The site on this ArnR1-like winged helix-turn-helix domain-containing protein, from Candidatus Methanomassiliicoccus intestinalis, posed a problem of polar recognition. Rich in lysine, arginine and histidine, it offered little hydrophobic surface, and its charges and backbone groups needed partners to repay the loss of surrounding water.

Target sequence: MKTVLDMSGAVSIITYLLECDDEPYISDLHFINDNHKFLVSVLERLQNDGVIVLKEQKVRRSRKVSLTEKGKQVAELLKQAEDLIND

Starting 92-residue minibinder: SLAMKNFIKRVDDSGLNSEIREHARSLGYDLQFRIEEEFEKSGGKMSFEEIAQKFLAQYLKEVEEEENVDEEDKKIVKNLLSKFVKEFVASQ

Modelled complex:
Amino acid sequence: MKTVLDMSGAVSIITYLLECDDEPYISDLHFINDNHKFLVSVLERLQNDGVIVLKEQKVRRSRKVSLTEKGKQVAELLKQAEDLIND
Amino acid sequence: SLAMKNFIKRVDDSGLNSEIREHARSLGYDLQFRIEEEFEKSGGKMSFEEIAQKFLAQYLKEVEEEENVDEEDKKIVKNLLSKFVKEFVASQ
Repeated sequence: MKTVLDMSGAVSIITYLLECDDEPYISDLHFINDNHKFLVSVLERLQNDGVIVLKEQKVRRSRKVSLTEKGKQVAELLKQAEDLIND
Repeated sequence: SLAMKNFIKRVDDSGLNSEIREHARSLGYDLQFRIEEEFEKSGGKMSFEEIAQKFLAQYLKEVEEEENVDEEDKKIVKNLLSKFVKEFVASQ
């Protein structure tokens, strides 16, 4: 079964969110994946796997993205792996 | 696309609050995707402009129905979306 980490941009999304001081909107992540439909599908998969939360706001279509506690652990491990590769 | 790039810049420069800016950006991305998808599925039987105007009307209605956006901001969002569609259709 294909892991979510194999989806285009998934690792970059997770590690970027670890470095964010705020909760970005979905559109703030388009620099990682310019295809909106695909970006939303990756984010929904990450939420289903318990890595992120998509938070609805009062105005429709204004969802914010944040890491769950599990997501933070995943992000730290991915960052450590990346640091080791770049050593 | 150039039309999308210009739209995003206009939204970001609009003076709308961040929540309403994201609402507008999301509508624009979805609108572009829906227009392109429907045009492809039609096999050329509907014009790009006809398809664009159909989906624009739906999304203008969605904006009008927002309970948490005041009327002046709705007007701004609707104008931004309309200008986007005009430019997007012209670029095809």

All structures and binding outcomes here were computed, not measured. The binder initially met the target mainly through helix 2, helped by helix 3 and the following loop. Each variant was built on and compared with the working design, the best so far. Edits always name binder residues.

## Variant 1

In Glu19Met+Arg25Tyr+Tyr59Ser, the original glutamate had hydrogen-bonded to the backbone of target Lys58 and Val59, the arginine had bonded to target Ser27, and the tyrosine had grazed target Arg61. The predicted verdict was a severely impaired binder. No reliable pose emerged, perhaps because methionine cannot replace the carboxylate's hydrogen bonds.

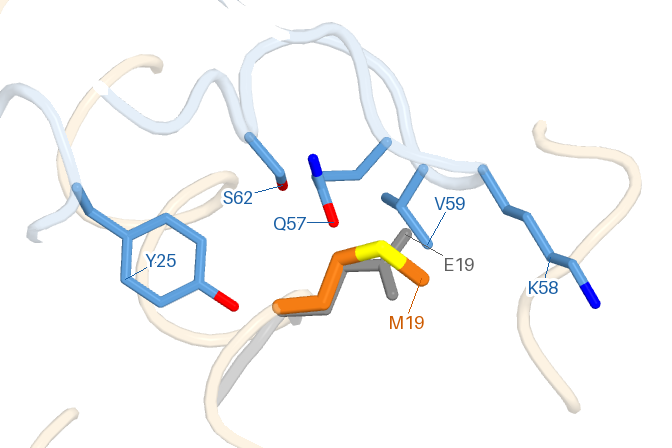
Glu19Met overlaid on the earlier pose near target Lys58 and Val59, with the old side chain gray, the new orange and target residues blue. Only one of the repeated predictions is pictured each time, with dashes for its possible hydrogen bonds; the text counts only contacts that most of the models share.

## Variant 2

Glu19Arg+Tyr59Arg+Glu65Asp replaced the same loop-binding glutamate and marginal tyrosine, plus a glutamate without steady contact. Compared with the working design, predicted affinity fell sharply. The complex was unresolved; two added positive charges plausibly clashed with the basic site.

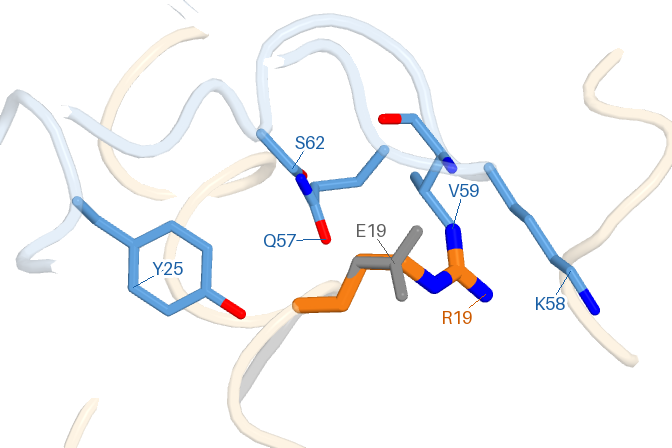
Glu19Arg overlaid on the earlier pose near target Gln57, Lys58 and Val59.

## Variant 3

Ile20Ala+His23Asn+Glu62Gln changed an isoleucine that brushed target Val59, a histidine bonded to the backbone of target Arg60, and a salt-bridge partner of target Arg61. The variant showed greatly reduced predicted binding. Without a dependable pose, lost charge pairing and thinner packing were both possible causes.

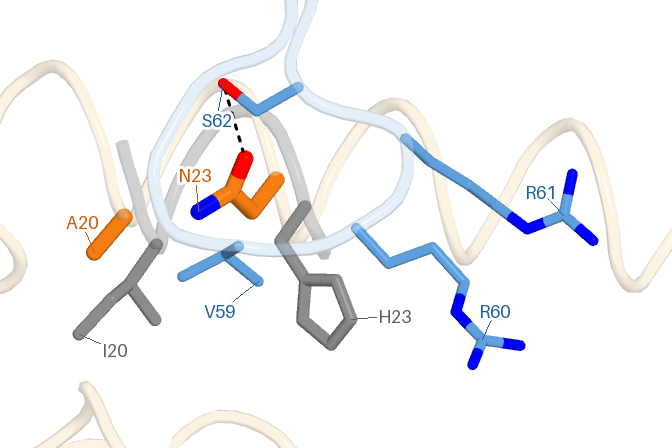
His23Asn and Ile20Ala near target Val59, Arg60 and Arg61.

## Variant 4

Glu22Thr+Arg25Gln+Glu37Asp altered two hydrogen-bond partners of target Ser27 and, at 37, a residue without steady contact. Frankly, the prediction looked like a long step backward. No convincing pose remained. Threonine was probably too short to reach the backbone of target Ile26 and Ser27 as Glu22 had.

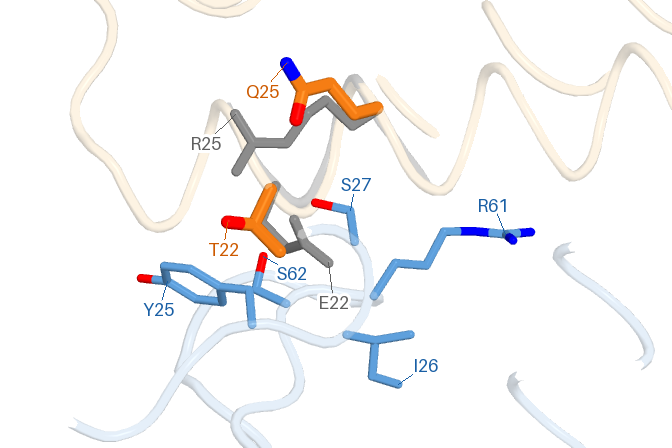
Glu22Thr and Arg25Gln overlaid on the earlier pose near target Ile26 and Ser27.

## Variant 5

Arg25Lys+Phe33Asp+Asn68Asp changed residues lying against target Ser27, Lys37 and Lys58, respectively. The modelled interaction was essentially unaffected. Binder Lys25 and Asp33 only skimmed their partners, Asp68 kept its contact, and Glu37 gained a salt bridge to target Lys37. That may have offset hydrogen bonds lost at binder positions 23, 25 and 26.

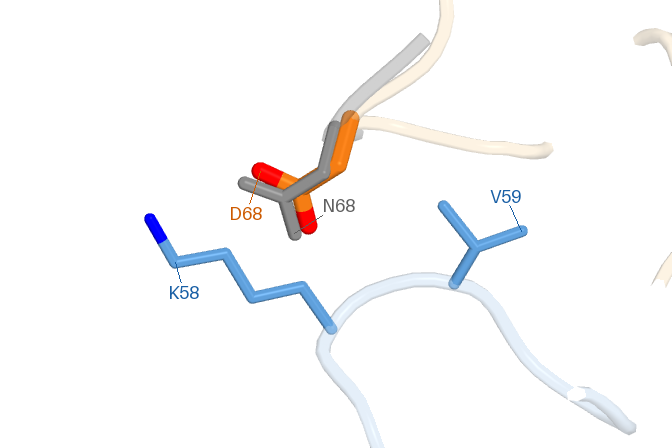
Asn68Asp near target Lys58 and Val59.

## Variant 6

Glu22Pro+Glu37Gln+Glu66Asn replaced the glutamate bonded to target Ser27, one without steady contact, and one resting on target Val59 and Arg60. The computed verdict was a badly impaired binder, with no trustworthy pose. Proline lacks the carboxylate and may also have distorted helix 2.

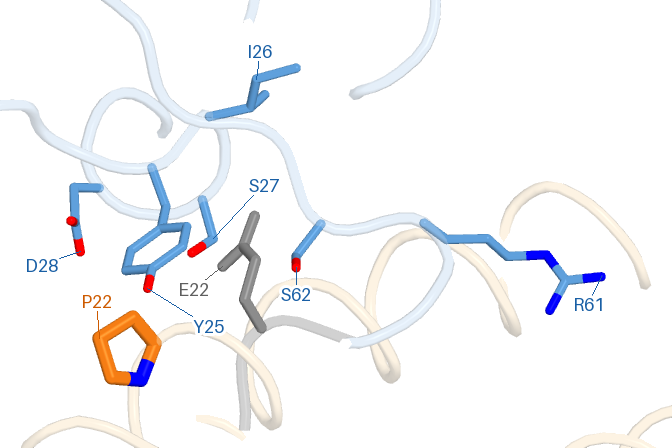
Glu22Pro near target Tyr25, Ile26 and Ser27.

## Variant 7

Ser18Trp+Glu19Val+Leu27Tyr changed contacts with target Tyr25, the Lys58–Val59 backbone and Arg61, respectively. Against the working design, it lost much of its predicted affinity. The binder could not be placed reliably; bulky rings and lost hydrogen bonds could each have contributed.

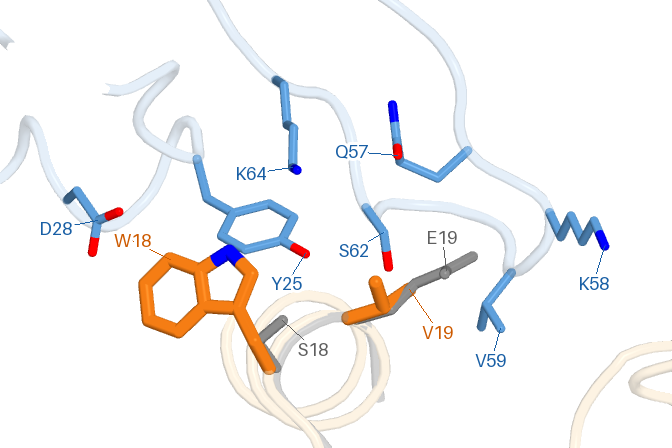
Glu19Val and Ser18Trp overlaid on the earlier pose near target Tyr25, Lys58 and Val59.

## Variant 8

Asp30Glu+Phe33Glu+Arg34Asn replaced an aspartate paired with target Arg61, a phenylalanine against target Lys37, and an arginine without steady contact. The variant showed improved predicted binding and became the working design.

Binder Glu30 kept the salt bridge and added packing. Glu33 hydrogen-bonded to the backbone of target His36 and Lys37, while binder Asn34 and Glu37 engaged that lysine through a hydrogen bond and a salt bridge. Glutamate's reach and the more negative surface probably suited this basic patch, though no edit could be credited alone.

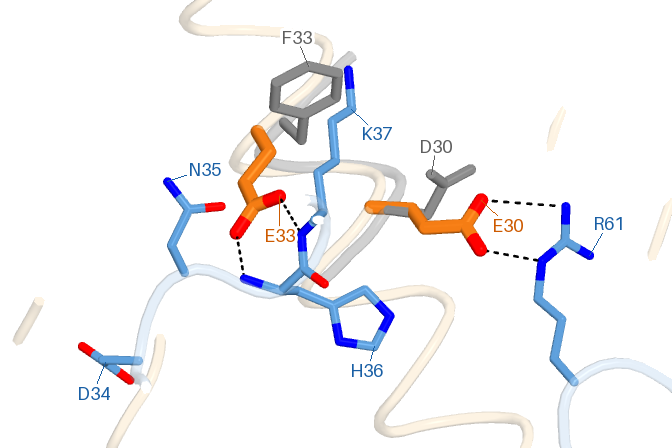
Phe33Glu and Asp30Glu near target His36, Lys37 and Arg61.

## Variant 9

Glu19His+Glu22Ile+Glu37Gln removed carboxylates engaging target Lys58 and Val59, Ser27, and Lys37, respectively. The computed result looked like a major setback. No credible pose survived, consistent with losing polar anchors at both ends of the interface.

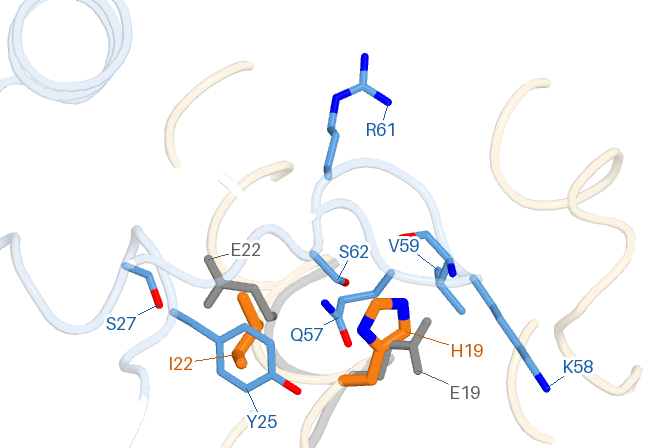
Glu22Ile and Glu19His overlaid on the earlier pose near target Ser27 and Val59.

## Variant 10

Ser26Asp+Lys41Glu+Val77Ile changed a serine bonded to the backbone of target Arg61 and two residues without steady contact. The predicted interaction was little affected. Binder Asp26 formed a salt bridge with target Arg61 and a hydrogen bond to target His36. Possibly offsetting these, the serine's bond disappeared, as did binder His23's bond to target Ser62 and binder Glu30's packing.

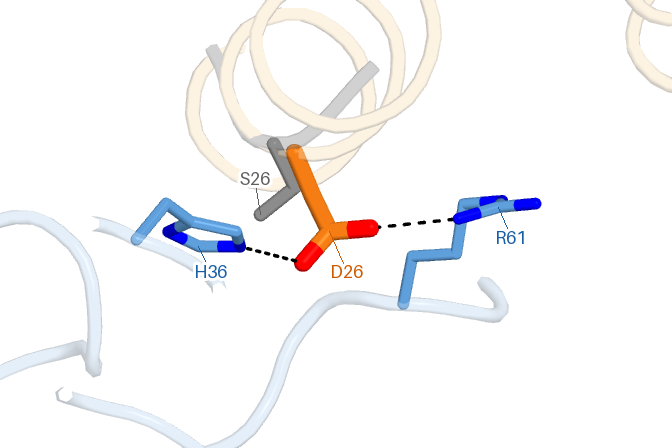
Ser26Asp between target His36 and Arg61.

## Variant 11

Ser26Asp+Phe39Tyr+Ala57Gly replaced that serine again, with two other noncontacting residues. The modelled verdict was a roughly equivalent binder. The same contacts were gained and lost, again suggesting an even trade.

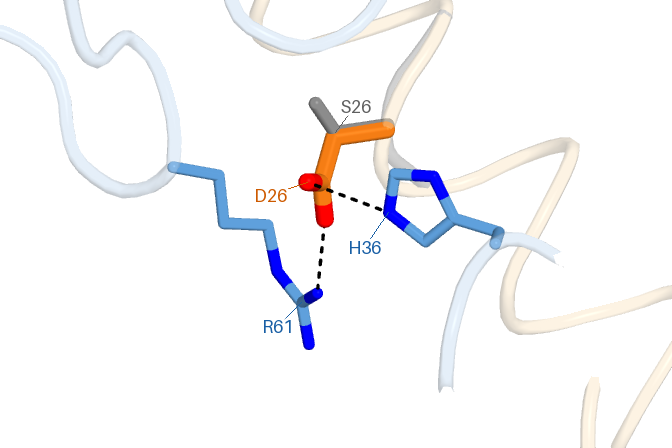
Ser26Asp beside target His36 and Arg61.

## Variant 12

His23Tyr+Glu33Asp+Phe48Ala changed the residues bonded to the backbone of target Arg60 and of target His36 and Lys37, plus a noncontacting phenylalanine. Relative to the working design, predicted affinity fell. Binder Tyr23 and Asp33 kept only packing, and binder Glu62 and Glu66 lost their bonds to target Arg60. Aspartate was probably too short for the backbone bonds, though losing Phe48 may also have loosened the fold.

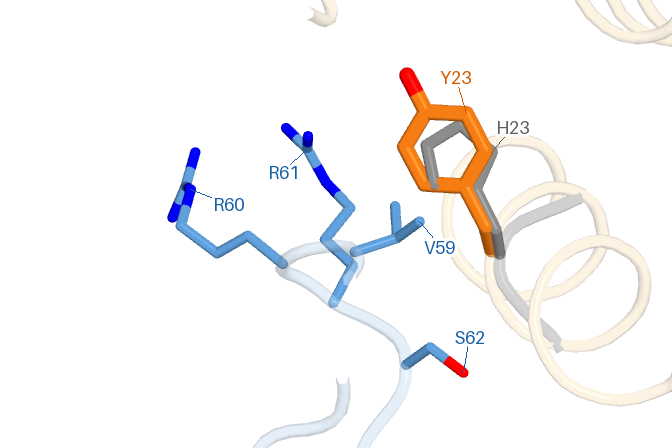
His23Tyr near target Val59, Arg60 and Ser62.

## Variant 13

Glu19Trp+Arg25Leu+Glu33Asn replaced hydrogen-bond partners of target Lys58 and Val59, Ser27, and His36 and Lys37, respectively. The variant showed far weaker predicted binding. Its placement was uncertain, plausibly because three polar attachments were disturbed together.

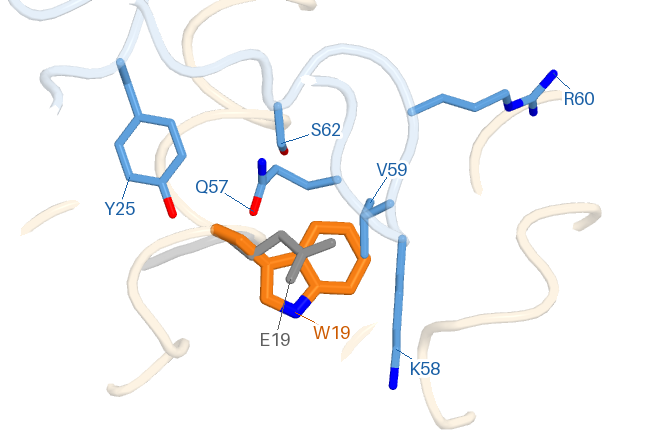
Glu19Trp overlaid on the earlier pose near target Lys58 and Val59.

## Variant 14

Ser26Asp+Gln32Gly+Glu72Ala changed the serine bonded to target Arg61 and two residues without steady contact. This looked like an improvement in predicted binding, and it became the working design. Binder Asp26 again linked target His36 and Arg61, while Gly32 and Ala72 made no lasting contact. The same exchange had twice accompanied no gain, so the contacts did not explain this one.

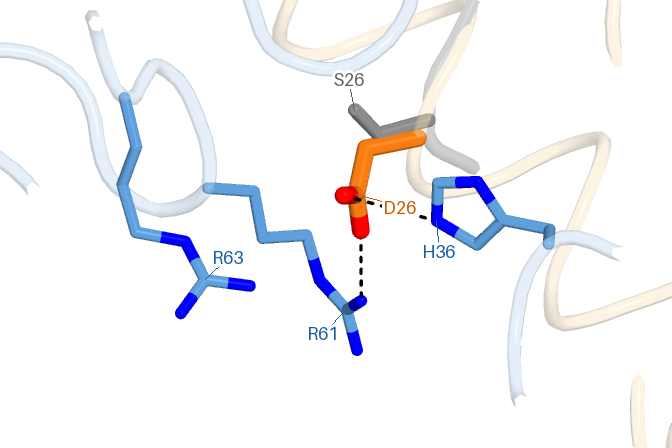
Ser26Asp near target His36, Arg61 and Arg63.

## Variant 15

Tyr29Glu+Asn34Lys+Glu65Gln replaced a ring against target His30 and His36, an asparagine bonded to target Lys37, and a glutamate grazing target Arg60. The modelled interaction suffered heavily, leaving no reliable pose. Lost aromatic packing and a lysine facing the target's lysine were both plausible causes.

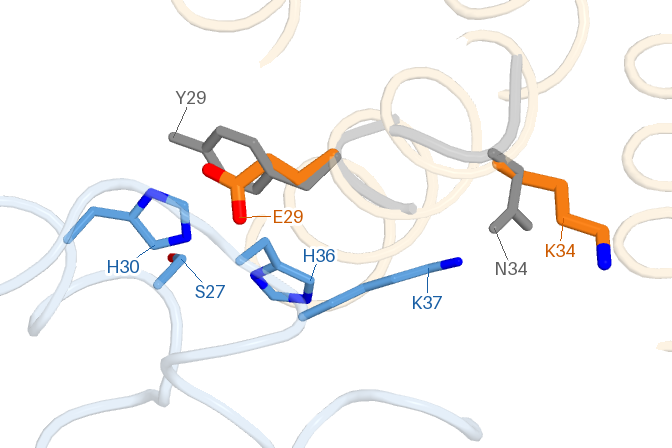
Tyr29Glu and Asn34Lys overlaid on the earlier pose near target His30, His36 and Lys37.

## Variant 16

Asp26Asn+Glu33Phe+Asn34Lys changed the aspartate linking target His36 and Arg61 and two hydrogen-bond partners of target Lys37. The predicted verdict was an impaired binder. Binder Asn26 hydrogen-bonded to both partners but lost the salt bridge, Phe33 merely packed, and Lys34 found no steady contact. New contacts elsewhere apparently could not repay the lost bonds and added positive charge.

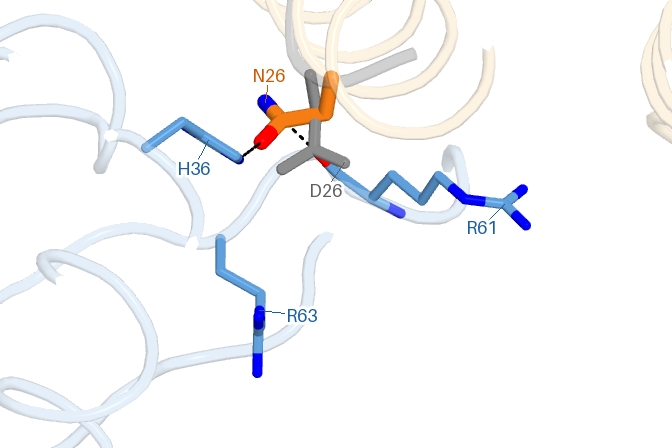
Asp26Asn near target His36, Arg61 and Arg63.

## Variant 17

Ser18Arg+Ile20Leu+Glu22Ile altered a hydrogen bond to target Tyr25, a glancing contact with target Val59, and the bonds to target Ile26 and Ser27. Compared with the working design, expected affinity dropped steeply. No pose was dependable; isoleucine at 22 presumably left the target's backbone amides without an acceptor.

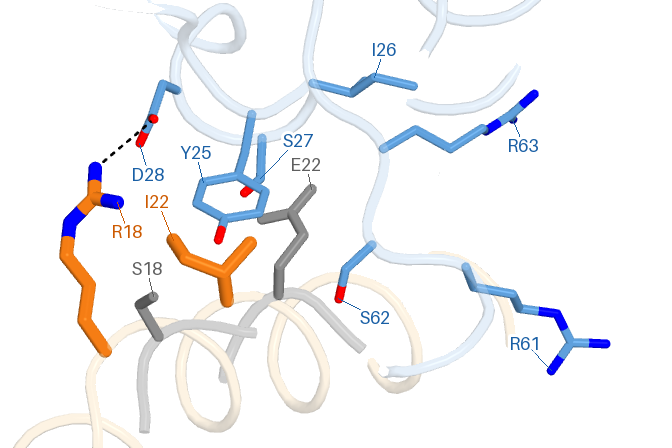
Glu22Ile and Ser18Arg near target Tyr25, Ile26 and Ser27.

## Variant 18

His23Phe+Asp26Val+Val77Ile replaced the histidine bonded to target Arg60, the aspartate linking target His36 and Arg61, and a noncontacting valine. The variant showed about the same predicted binding. Binder Phe23 lay against target Val59 and Arg61 and bonded through its backbone to target Ser62, while binder Val26 touched target His36 and Arg61. Nonpolar packing apparently compensated for the lost polar contacts.

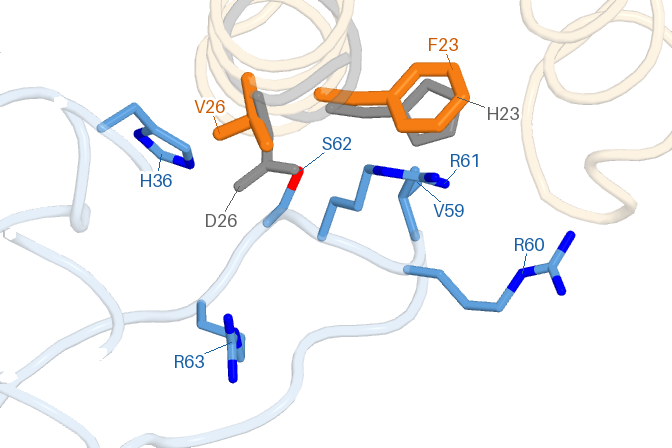
His23Phe and Asp26Val near target His36, Val59 and Arg61.

## Variant 19

Glu19Trp+Glu22Gln+Glu37Gln replaced the glutamates holding target Lys58 and Val59, Ile26 and Ser27, and Lys37, respectively. The prediction looked like a large step backward, with no credible pose. Glutamine's similar shape did not rescue the combination, though lost charge could not be separated from tryptophan's bulk.

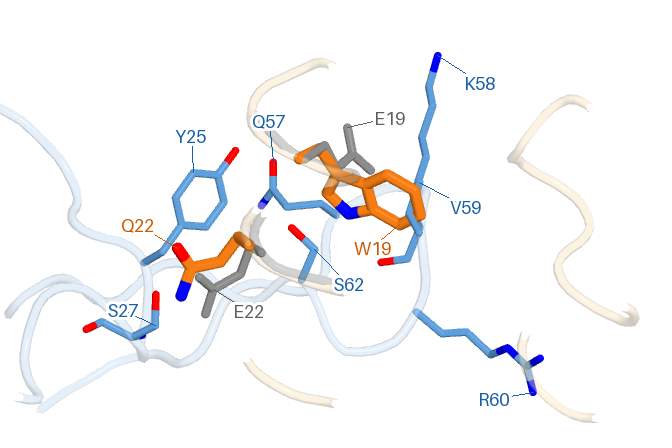
Glu22Gln and Glu19Trp overlaid on the earlier pose near target Ser27 and Val59.

## What the target wants

Variant 14 was best overall, with a confidently modelled interface and far better predicted binding than the start. It carried Ser26Asp+Asp30Glu+Gln32Gly+Phe33Glu+Arg34Asn+Glu72Ala.

Final sequence: SLAMKNFIKRVDDSGLNSEIREHARDLGYELGENIEEEFEKSGGKMSFEEIAQKFLAQYLKEVEEEENVDEADKKIVKNLLSKFVKEFVASQ

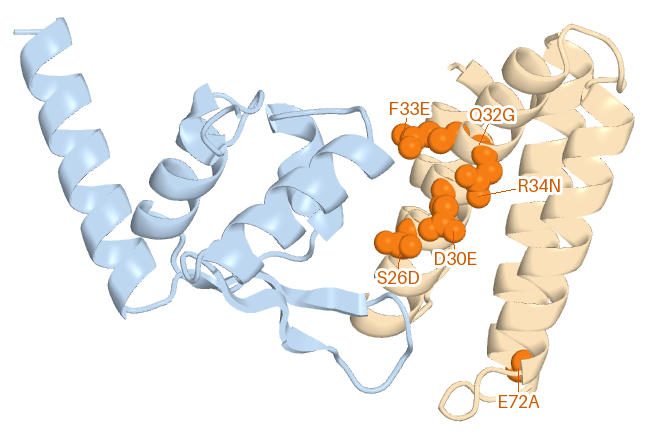
The final complex, with the target pale blue, the binder pale orange and side chains differing from the start as orange spheres.

The predictions favored an acidic face on helix 2 that met the target's backbone as well as its charges. Binder Glu19 held the Lys58–Val59 backbone of the target, and binder Glu22 its Ile26–Ser27 backbone. Every variant replacing either fared far worse, although always with other edits present.

At target His36 and Lys37, the preferred binder set was Glu33, Asn34 and Glu37, with Tyr29 packing against the target's histidines. Carboxylates at binder positions 30, 62 and 66 paired with target Arg61 and Arg60. Binder positions 23 and 26 seemed more permissive, accepting histidine with serine or aspartate, or phenylalanine with valine.

The predictions argued against replacing Glu19 or Glu22, shortening Glu33, stripping the ring from position 29, or adding positive charge opposite the target's lysines and arginines.